Reading the interface between a nanobody and a Rieske domain

The starting design is a nanobody of 118 residues that sits mainly against the loops of its target, a Rieske (2Fe-2S) domain protein from Chloroflexota. Every structure and outcome here reflects a computational prediction, and none is a laboratory measurement. Residues are numbered sequentially along each chain, not by an antibody numbering scheme.

Target sequence: MGQWYAVAKTKDIRPGEVKHVELQGKEIGIYEVDGEYYAISDICSHEYARLSEGEFYPDEYLVECPLHGSQFDIRTGRPRSLPAVRPVPVYQIRVNGDDLEIYLD

Starting design: QVQLVQSGGGLVQAGGSLRLSCAASVRVEDLFSMGWYRQAPGKQRELVADIYDDGEIYYADSGKGRFTISRDNAKNTVYLQMNRLKPEDTAVYYCHAQIDDGELIDAWGQGTQVTVSS

Folding the sequences together gives this model.
Amino acid sequence: MGQWYAVAKTKDIRPGEVKHVELQGKEIGIYEVDGEYYAISDICSHEYARLSEGEFYPDEYLVECPLHGSQFDIRTGRPRSLPAVRPVPVYQIRVNGDDLEIYLD
Amino acid sequence: QVQLVQSGGGLVQAGGSLRLSCAASVRVEDLFSMGWYRQAPGKQRELVADIYDDGEIYYADSGKGRFTISRDNAKNTVYLQMNRLKPEDTAVYYCHAQIDDGELIDAWGQGTQVTVSS
């Protein structure tokens, strides 16, 4: 049985910025593109690095790992370039009033 | 380039089982991965299961212990066996593959509706 957890306010995410949050021991990056929000694990699937600290390309829905340069699609968690070959977890996220909420089981 | 054609799906009562199939237009052993996503109404598409080129398998928590992914290389087909289905498994299920064509490219099947009645 899962629940929605408020993790940030919509105002906490400026255009082009990525918000790092921690929820129940999970590190999660929150992205915004054209009024829509996406949440993926903030930990690169290849080696320890926070994706939220890398370059974000909102027009392409990509974030680039700062350590090894693999790009990930924020909508699916899938890598778009090597060396990463495994996806990162994707989380359901919604706006509820002024809150951004993430669903966890 | 890569075409994924899904079959299976439909309406089933809670506790029931369904098997989804996805046939690829190329050899499945030449793909980086094949797997299944699902999208319920009002939710974002989520990964259900993956099988990678080295045979490693991943299951998302939502179906772990109930869903089994398998691959038949002779038929260029991947399967998702879904057992002990719950109403919350109701979604459109999409076959997915990842291809290396200079960059990693996603291919998607057409989607199939799975409806689990209570």
């Amino acid at each position: 049985m899962g629940q929605w957890y408020a993790v940030a306010k919509t105002k906490d995410i400026r255009p082009g910025e990525v918000k790092h949050v921690e929820l129940q021991g999970k590190e999660i990056g929150i992205y915004e593109v054209d009024g829509e929000y996406y949440a993926i694990s903030d930990i690169c699937s290849h080696e320890y690095a926070r994706l939220s600290e890398g370059e974000f390309y909102p027009d392409e829905y990509l974030v680039e790992c700062p350590l090894h340069g693999s790009q990930f699609d924020i909508r699916t968690g899938r890598p778009r370039s090597l060396p990463a070959v495994r996806p990162v977890p994707v989380y359901q996220i919604r706006v509820n009033g002024d809150d951004l909420e993430i669903y966890l089981d | 380039q890569v075409q994924l054609v899904q079959s299976g799906g439909g309406l089933v009562q809670a506790g029931g089982s369904l098997r989804l199939s996805c046939a690829a237009s190329v050899r499945v052993e030449d793909l980086f991965s094949m797997g299944w996503y699902r999208q319920a109404p009002g939710k974002q598409r989520e990964l259900v299961a993956d099988i990678y080129d080295d045979g490693e398998i991943y299951y998302a928590d939502s179906g772990k212990g109930r869903f089994t992914i398998s691959r038949d290389n002779a038929k260029n087909t991947v399967y998702l066996q879904m057992n002990r289905l719950k109403p919350e498994d109701t979604a459109v299920y999409y076959c997915h593959a990842q291809i290396d064509d200079g960059e990693l490219i996603d291919a998607w099947g057409q989607g199939t509706q799975v409806t689990v009645s209570s």

The target presents several arginines to the nanobody. Its Arg78 forms a salt bridge with binder Asp50, hydrogen bonds with binder Ser33, Tyr37 and Gln98, and rests against binder His96. Target Arg86 meets CDR2, where Asp54 and Glu56 pair with its charge and Tyr52 lies against it. In CDR1, Phe32 touches target Val85, while Leu104 in CDR3 runs alongside target Pro79 and Arg80.

The framework also takes part. Binder Trp108 touches target Thr76, and binder Lys43 and Gln44 reach the region around target Gln92. Each trial below makes a substitution in the parent sequence, meaning the best design so far, and is judged against it.

Trial 1 makes the substitution Q98D, which is predicted to strongly disfavor complex formation relative to the parent sequence. Gln98, in CDR3, hydrogen bonds to target Arg78 and to the backbone of target Pro79. With aspartate there, the model finds no dependable placement for the nanobody. Aspartate is shorter and lacks the amide hydrogen bond donor, but it could in principle pair with the arginine, so the contacts alone do not explain the loss.

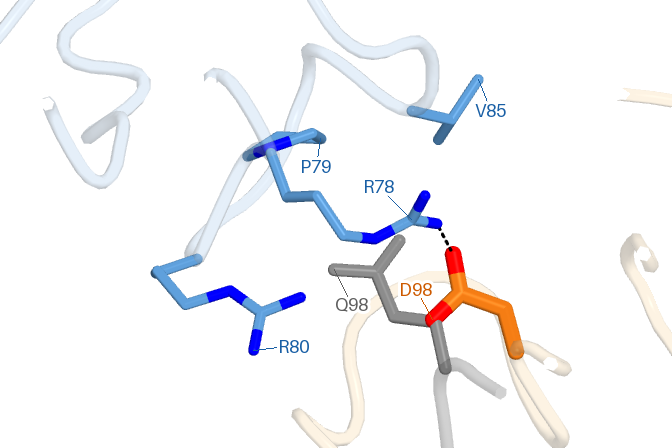
Q98D is shown with target Arg78, Pro79, Arg80 and Val85, with the old side chain in gray, the new one in orange and the target's residues in blue. In every panel, a dashed line is a polar contact in that particular model; the text follows the consensus of the predictions, so the two can differ.

Trial 2 is the variant D106R, and the computed verdict is strongly destabilizing for binding. Asp106 in CDR3 lies close to target Asp73, a pairing of like charges that an arginine might be expected to relieve. Yet the variant has no convincing bound arrangement. Target Arg78 is also nearby, so a long, positive side chain may exchange one repulsion for a worse one. A charge has to be judged against all of its neighbors.

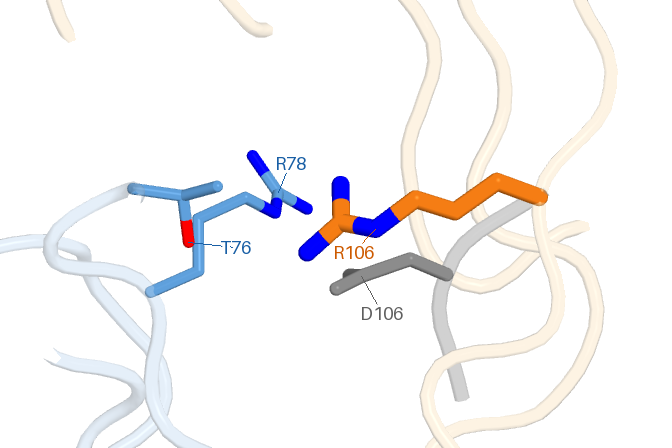
D106R is shown with target Thr76 and Arg78.

Trial 3 examines D30G, and the predicted result is rough parity with the parent sequence. Asp30 belongs to CDR1 but makes no lasting contact with the target, and neither does the glycine. Removing a side chain that has no partner apparently costs little and adds little, so the parent sequence keeps its aspartate.

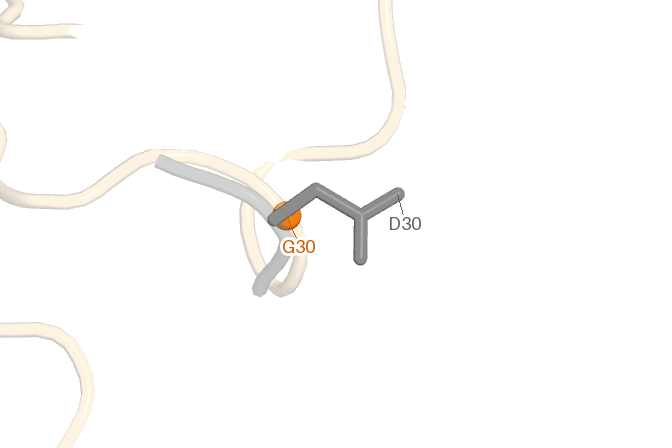
D30G is shown with no target residue close enough to be drawn.

In trial 4, the Y52K variant behaves in the model as a severely compromised binder. Tyr52 in CDR2 lies against target Arg86 and Pro87, and with lysine in its place the complex is no longer predicted with confidence. An aromatic ring offers a flat face that suits both arginine and proline. Losing that face is the likely problem, perhaps compounded by putting a positive charge beside Arg86.

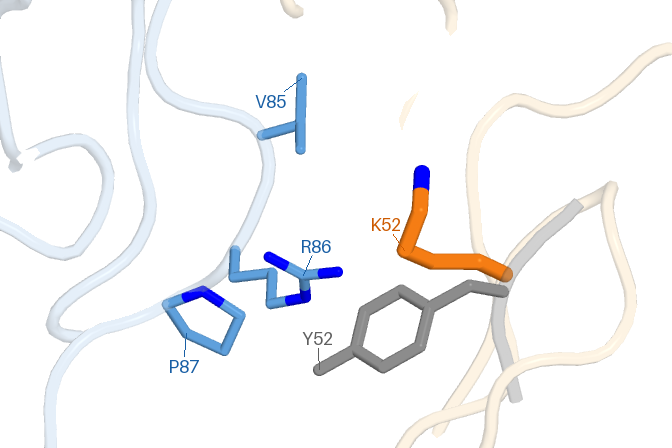
Y52K is shown with target Val85, Arg86 and Pro87.

Trial 5 introduces D100L, which is predicted to favor complex formation over the parent sequence. Asp100 in CDR3 has no consistent partner, whereas leucine reaches target Leu82. Binder Glu103 also comes to rest against target Arg80. Bringing two leucines together shields nonpolar surface from water, which plausibly accounts for the gain. The D100L design becomes the parent sequence.

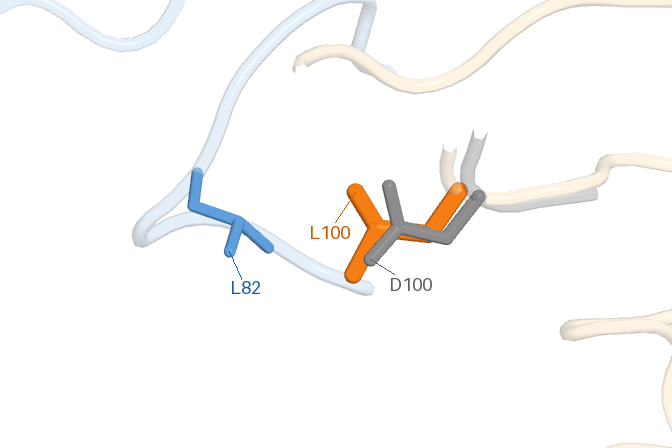
D100L is shown with target Leu82.

Trial 6 is Q98F, and its predicted effect on binding is strongly destabilizing. In the current parent sequence, Gln98 leans against target Arg78 and hydrogen bonds both to it and to the backbone of target Pro79. The phenylalanine variant yields no reliable complex. Its ring cannot make those hydrogen bonds and is probably too bulky for a polar site already crowded with side chains.

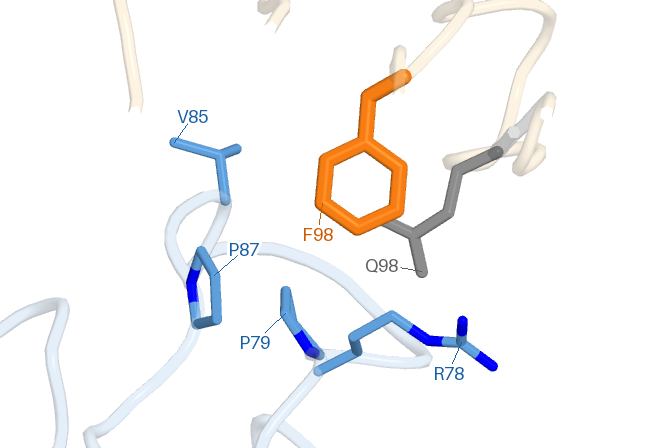
Q98F is shown with target Arg78, Pro79, Val85 and Pro87.

Trial 7 examines Q98D again, now alongside Leu100, and the computed result is a gain over the parent sequence. Asp98 replaces the glutamine's contacts with a salt bridge to target Arg78, joining binder Asp50 at that residue. The hydrogen bond to the backbone of target Pro79 disappears. Elsewhere, binder Gln44 loses its bond to the backbone of target Tyr37, and binder Glu103 eases away from target Arg80. The new charge pair seems to outweigh these losses, and D100L/Q98D becomes the parent sequence.

The same substitution fared very badly in trial 1, and the only difference between the two variants is position 100. Perhaps Leu100 steadies CDR3 against the target, or perhaps Asp98 and Asp100 together put too much negative charge in one loop. Either way, an outcome applies to the sequence in which it was obtained.

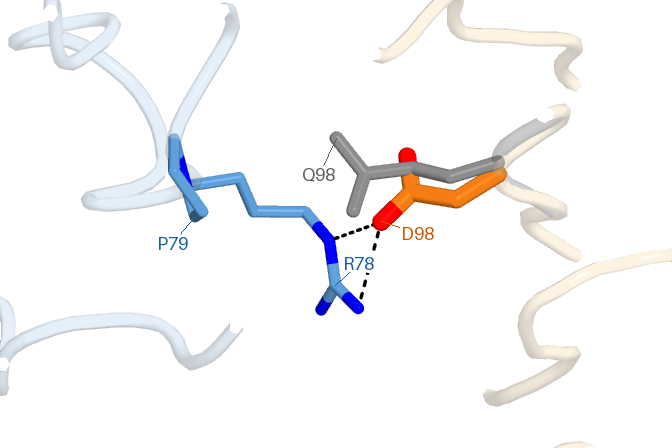
Q98D is shown with target Arg78 and Pro79.

In trial 8, the F32G variant is modelled as a much poorer binder than the parent sequence. Phe32 in CDR1 covers target Val85, and without its ring the nanobody has no well-defined position on the target. Glycine removes a nonpolar contact and also makes the backbone more flexible, and either could contribute. The contrast with D30G suggests that what a side chain touches matters more than the loop it belongs to.

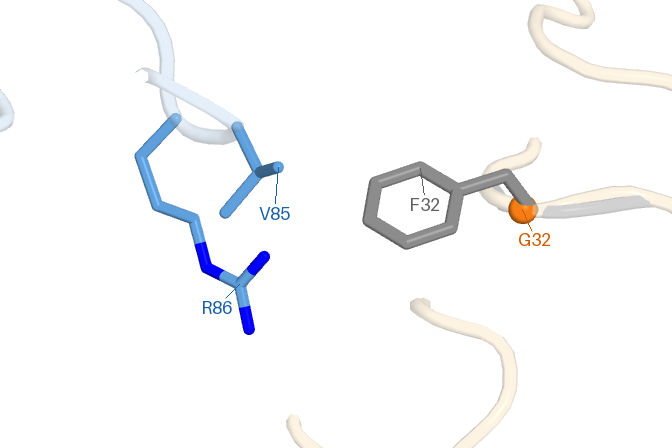
F32G is shown with target Val85 and Arg86, with the variant laid onto the earlier design's pose.

Trial 9 makes the substitution E103I, which seems to leave predicted complex formation about where it is in the parent sequence. Glu103 in CDR3 only grazes target Arg80, and isoleucine does the same. The glutamate forms no salt bridge there, so its charge is apparently dispensable, and the isoleucine finds little to cover. The substitution is not kept.

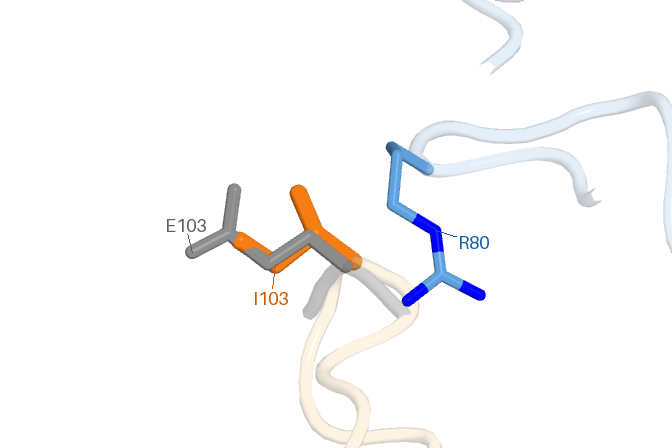
E103I is shown with target Arg80.

Trial 10 is the variant E103R, and the computed verdict is roughly neutral for binding. Where glutamate brushes target Arg80, the longer arginine brushes target Gln71, Arg80 and Ser81. Binder Tyr37 also gains a hydrogen bond to the backbone of target Thr76, with no evident benefit. Tolerance of a full charge reversal suggests that this side chain faces mostly solvent. The parent sequence is unchanged.

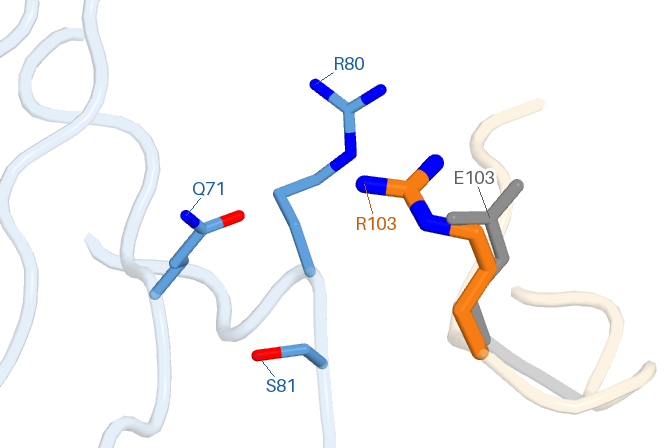
E103R is shown with target Gln71, Arg80 and Ser81.

Trial 11 examines D50E, and the predicted result is a loss relative to the parent sequence. Asp50 in CDR2 forms a salt bridge with target Arg78, and glutamate forms one too, so the pattern of contacts does not explain the decline. One possibility is that the extra methylene group makes the same pairing more strained in a confined space. Asp50 stays.

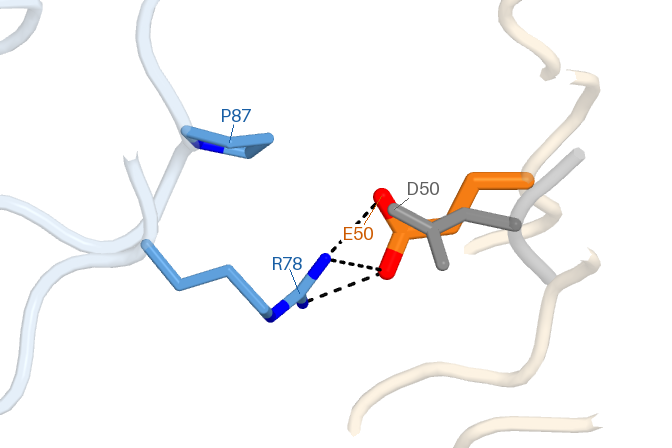
D50E is shown with target Arg78 and Pro87.

In trial 12, the L104F variant behaves in the model as a greatly improved binder. Leu104 in CDR3 lies against target Pro79 and Arg80, and its backbone hydrogen bonds to Arg80. Phenylalanine keeps the backbone-to-backbone bond and both neighbors, while extending to target Ser81, Leu82 and Val85. The larger ring appears to fill a mostly nonpolar patch that leucine only partly covers, bordered by the target residues that binder Leu100 and Phe32 already touch.

The rest of the interface adjusts as well. Binder Gln44 regains its bond to the backbone of target Tyr37, binder Asp106 is no longer close to target Asp73, and binder Ser33 gives up its hydrogen bond to target Arg78. The parent sequence is now D100L/Q98D/L104F.

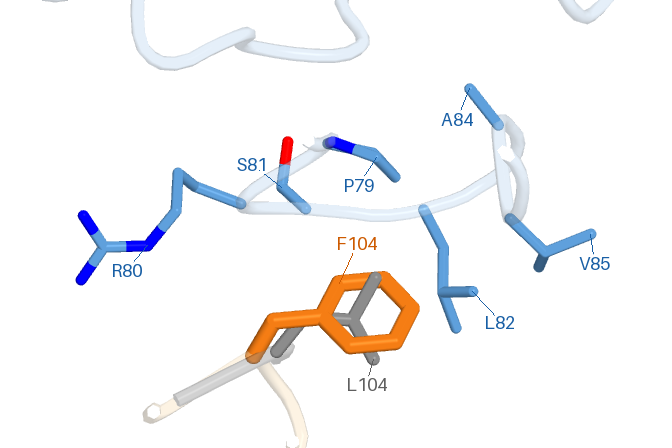
L104F is shown with target Pro79, Arg80, Ser81, Leu82, Ala84 and Val85.

Trial 13 introduces Y52D, which is predicted to strongly disfavor complex formation relative to the parent sequence. Tyr52 rests against target Arg86, and aspartate replaces that contact with a salt bridge. However, binder Asp54 loses its own bridge to Arg86, binder Leu100 leaves target Leu82, and binder Asp106 moves back toward target Asp73. The new charge pair thus comes at the expense of an existing one. Since both lysine and aspartate fare badly here, the missing ring is the likeliest common cause.

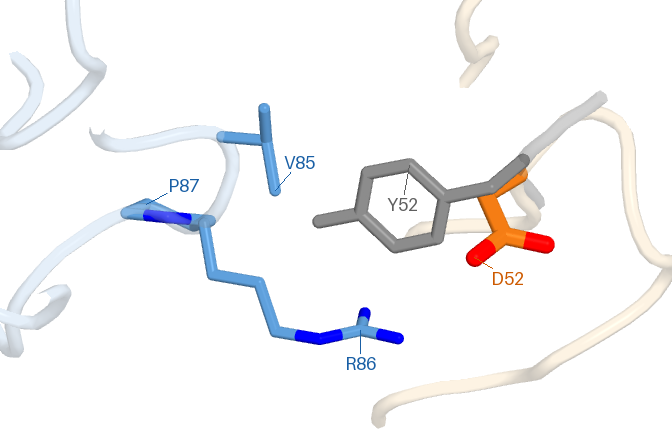
Y52D is shown with target Val85, Arg86 and Pro87.

Trial 14 returns to E103I, now next to Phe104, and the predicted effect on binding is about neutral. Glutamate and isoleucine again make only glancing contact with target Arg80. The larger neighbor does not seem to give position 103 any new role, and Glu103 remains.

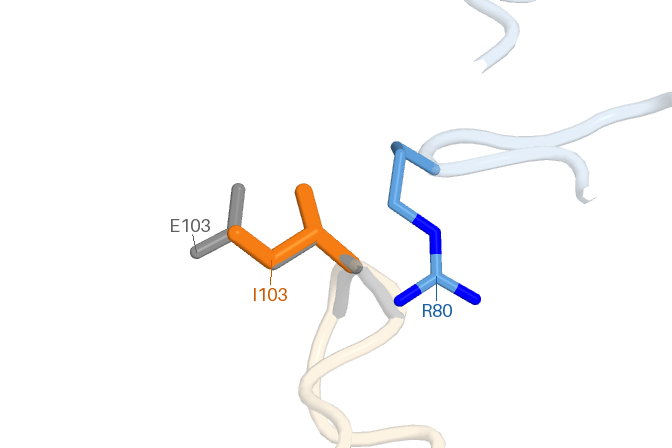
E103I is shown with target Arg80.

Trial 15 examines D50N, and the computed result is a large loss relative to the parent sequence. Asparagine is nearly the same size as aspartate but has no charge, so it cannot keep the salt bridge to target Arg78. The model no longer settles on a bound arrangement, even with Asp98 still available to that arginine. Taken with D50E, this suggests that position 50 needs the negative charge most and also prefers the shorter side chain.

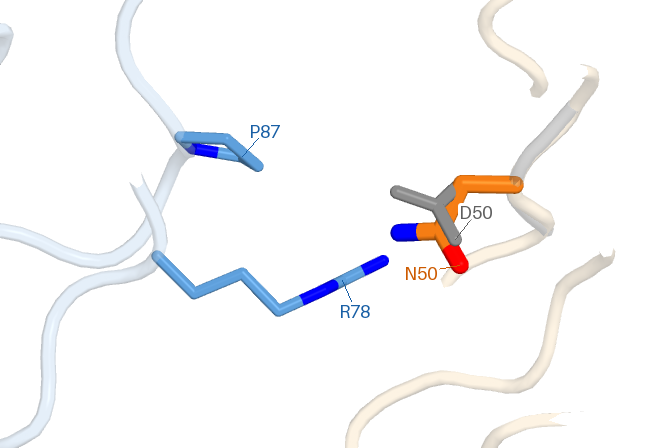
D50N is shown with target Arg78 and Pro87, with the variant laid onto the earlier design's pose.

In trial 16, the Y52N variant is modelled as a badly compromised binder. Asparagine only skims target Arg86, where tyrosine lies firmly against it. As with Y52D, binder Asp54 loses its salt bridge to Arg86 and binder Leu100 loses target Leu82, and a restored hydrogen bond from binder Ser33 to target Arg78 does not compensate. Positive, negative and neutral replacements have all fared poorly, which points to the size and flat shape of tyrosine as the important features.

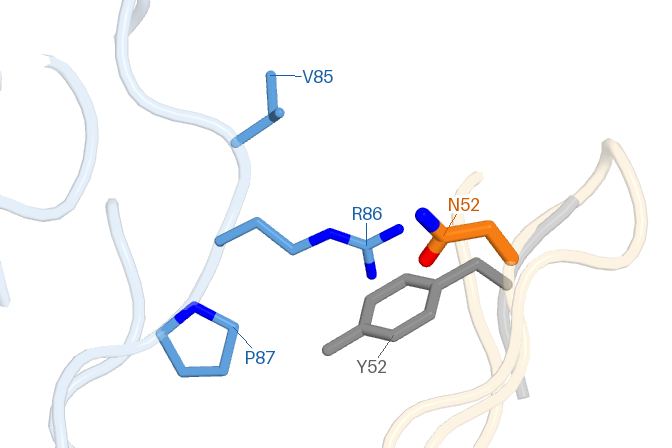
Y52N is shown with target Val85, Arg86 and Pro87.

The best design overall comes from trial 12 and carries Q98D/D100L/L104F, all in CDR3. Its interface is predicted with confidence, and its computed binding is far better than that of the starting design.

Final design: QVQLVQSGGGLVQAGGSLRLSCAASVRVEDLFSMGWYRQAPGKQRELVADIYDDGEIYYADSGKGRFTISRDNAKNTVYLQMNRLKPEDTAVYYCHADILDGEFIDAWGQGTQVTVSS

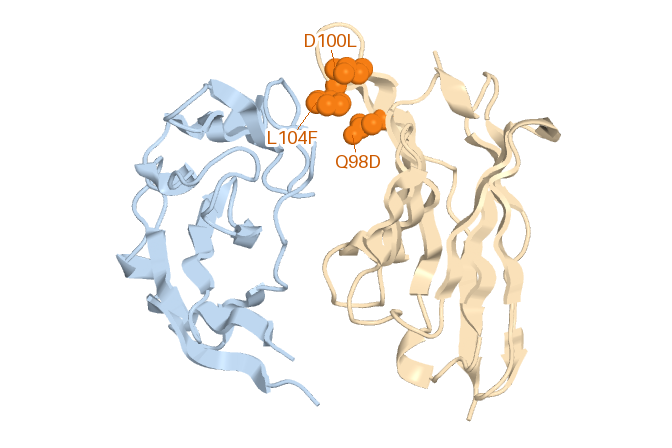
The whole final complex is shown with the target in pale blue, the binder in pale orange and the side chains that differ from the start as orange spheres.

For this target, the predictions favor a binder that meets the arginines with well-placed acids and covers the nonpolar surface between them. Target Arg78 is best served by aspartate at binder position 50 and, provided Leu100 is present, at position 98. Target Arg86 calls for the ring of binder Tyr52, supported by Asp54 and Glu56. The patch formed by target Pro79, Leu82 and Val85 suits large hydrophobic side chains, namely binder Phe104, Leu100 and Phe32. Binder Tyr37, Gln44, His96 and Trp108 add contacts whose importance is untested, while positions 30 and 103 tolerate the changes tried.

The predictions argue against neutralizing or lengthening binder Asp50, removing the rings at positions 32 and 52, placing a bulky ring at position 98, or putting arginine at position 106. They favor a new salt bridge only where it leaves the surrounding packing largely intact.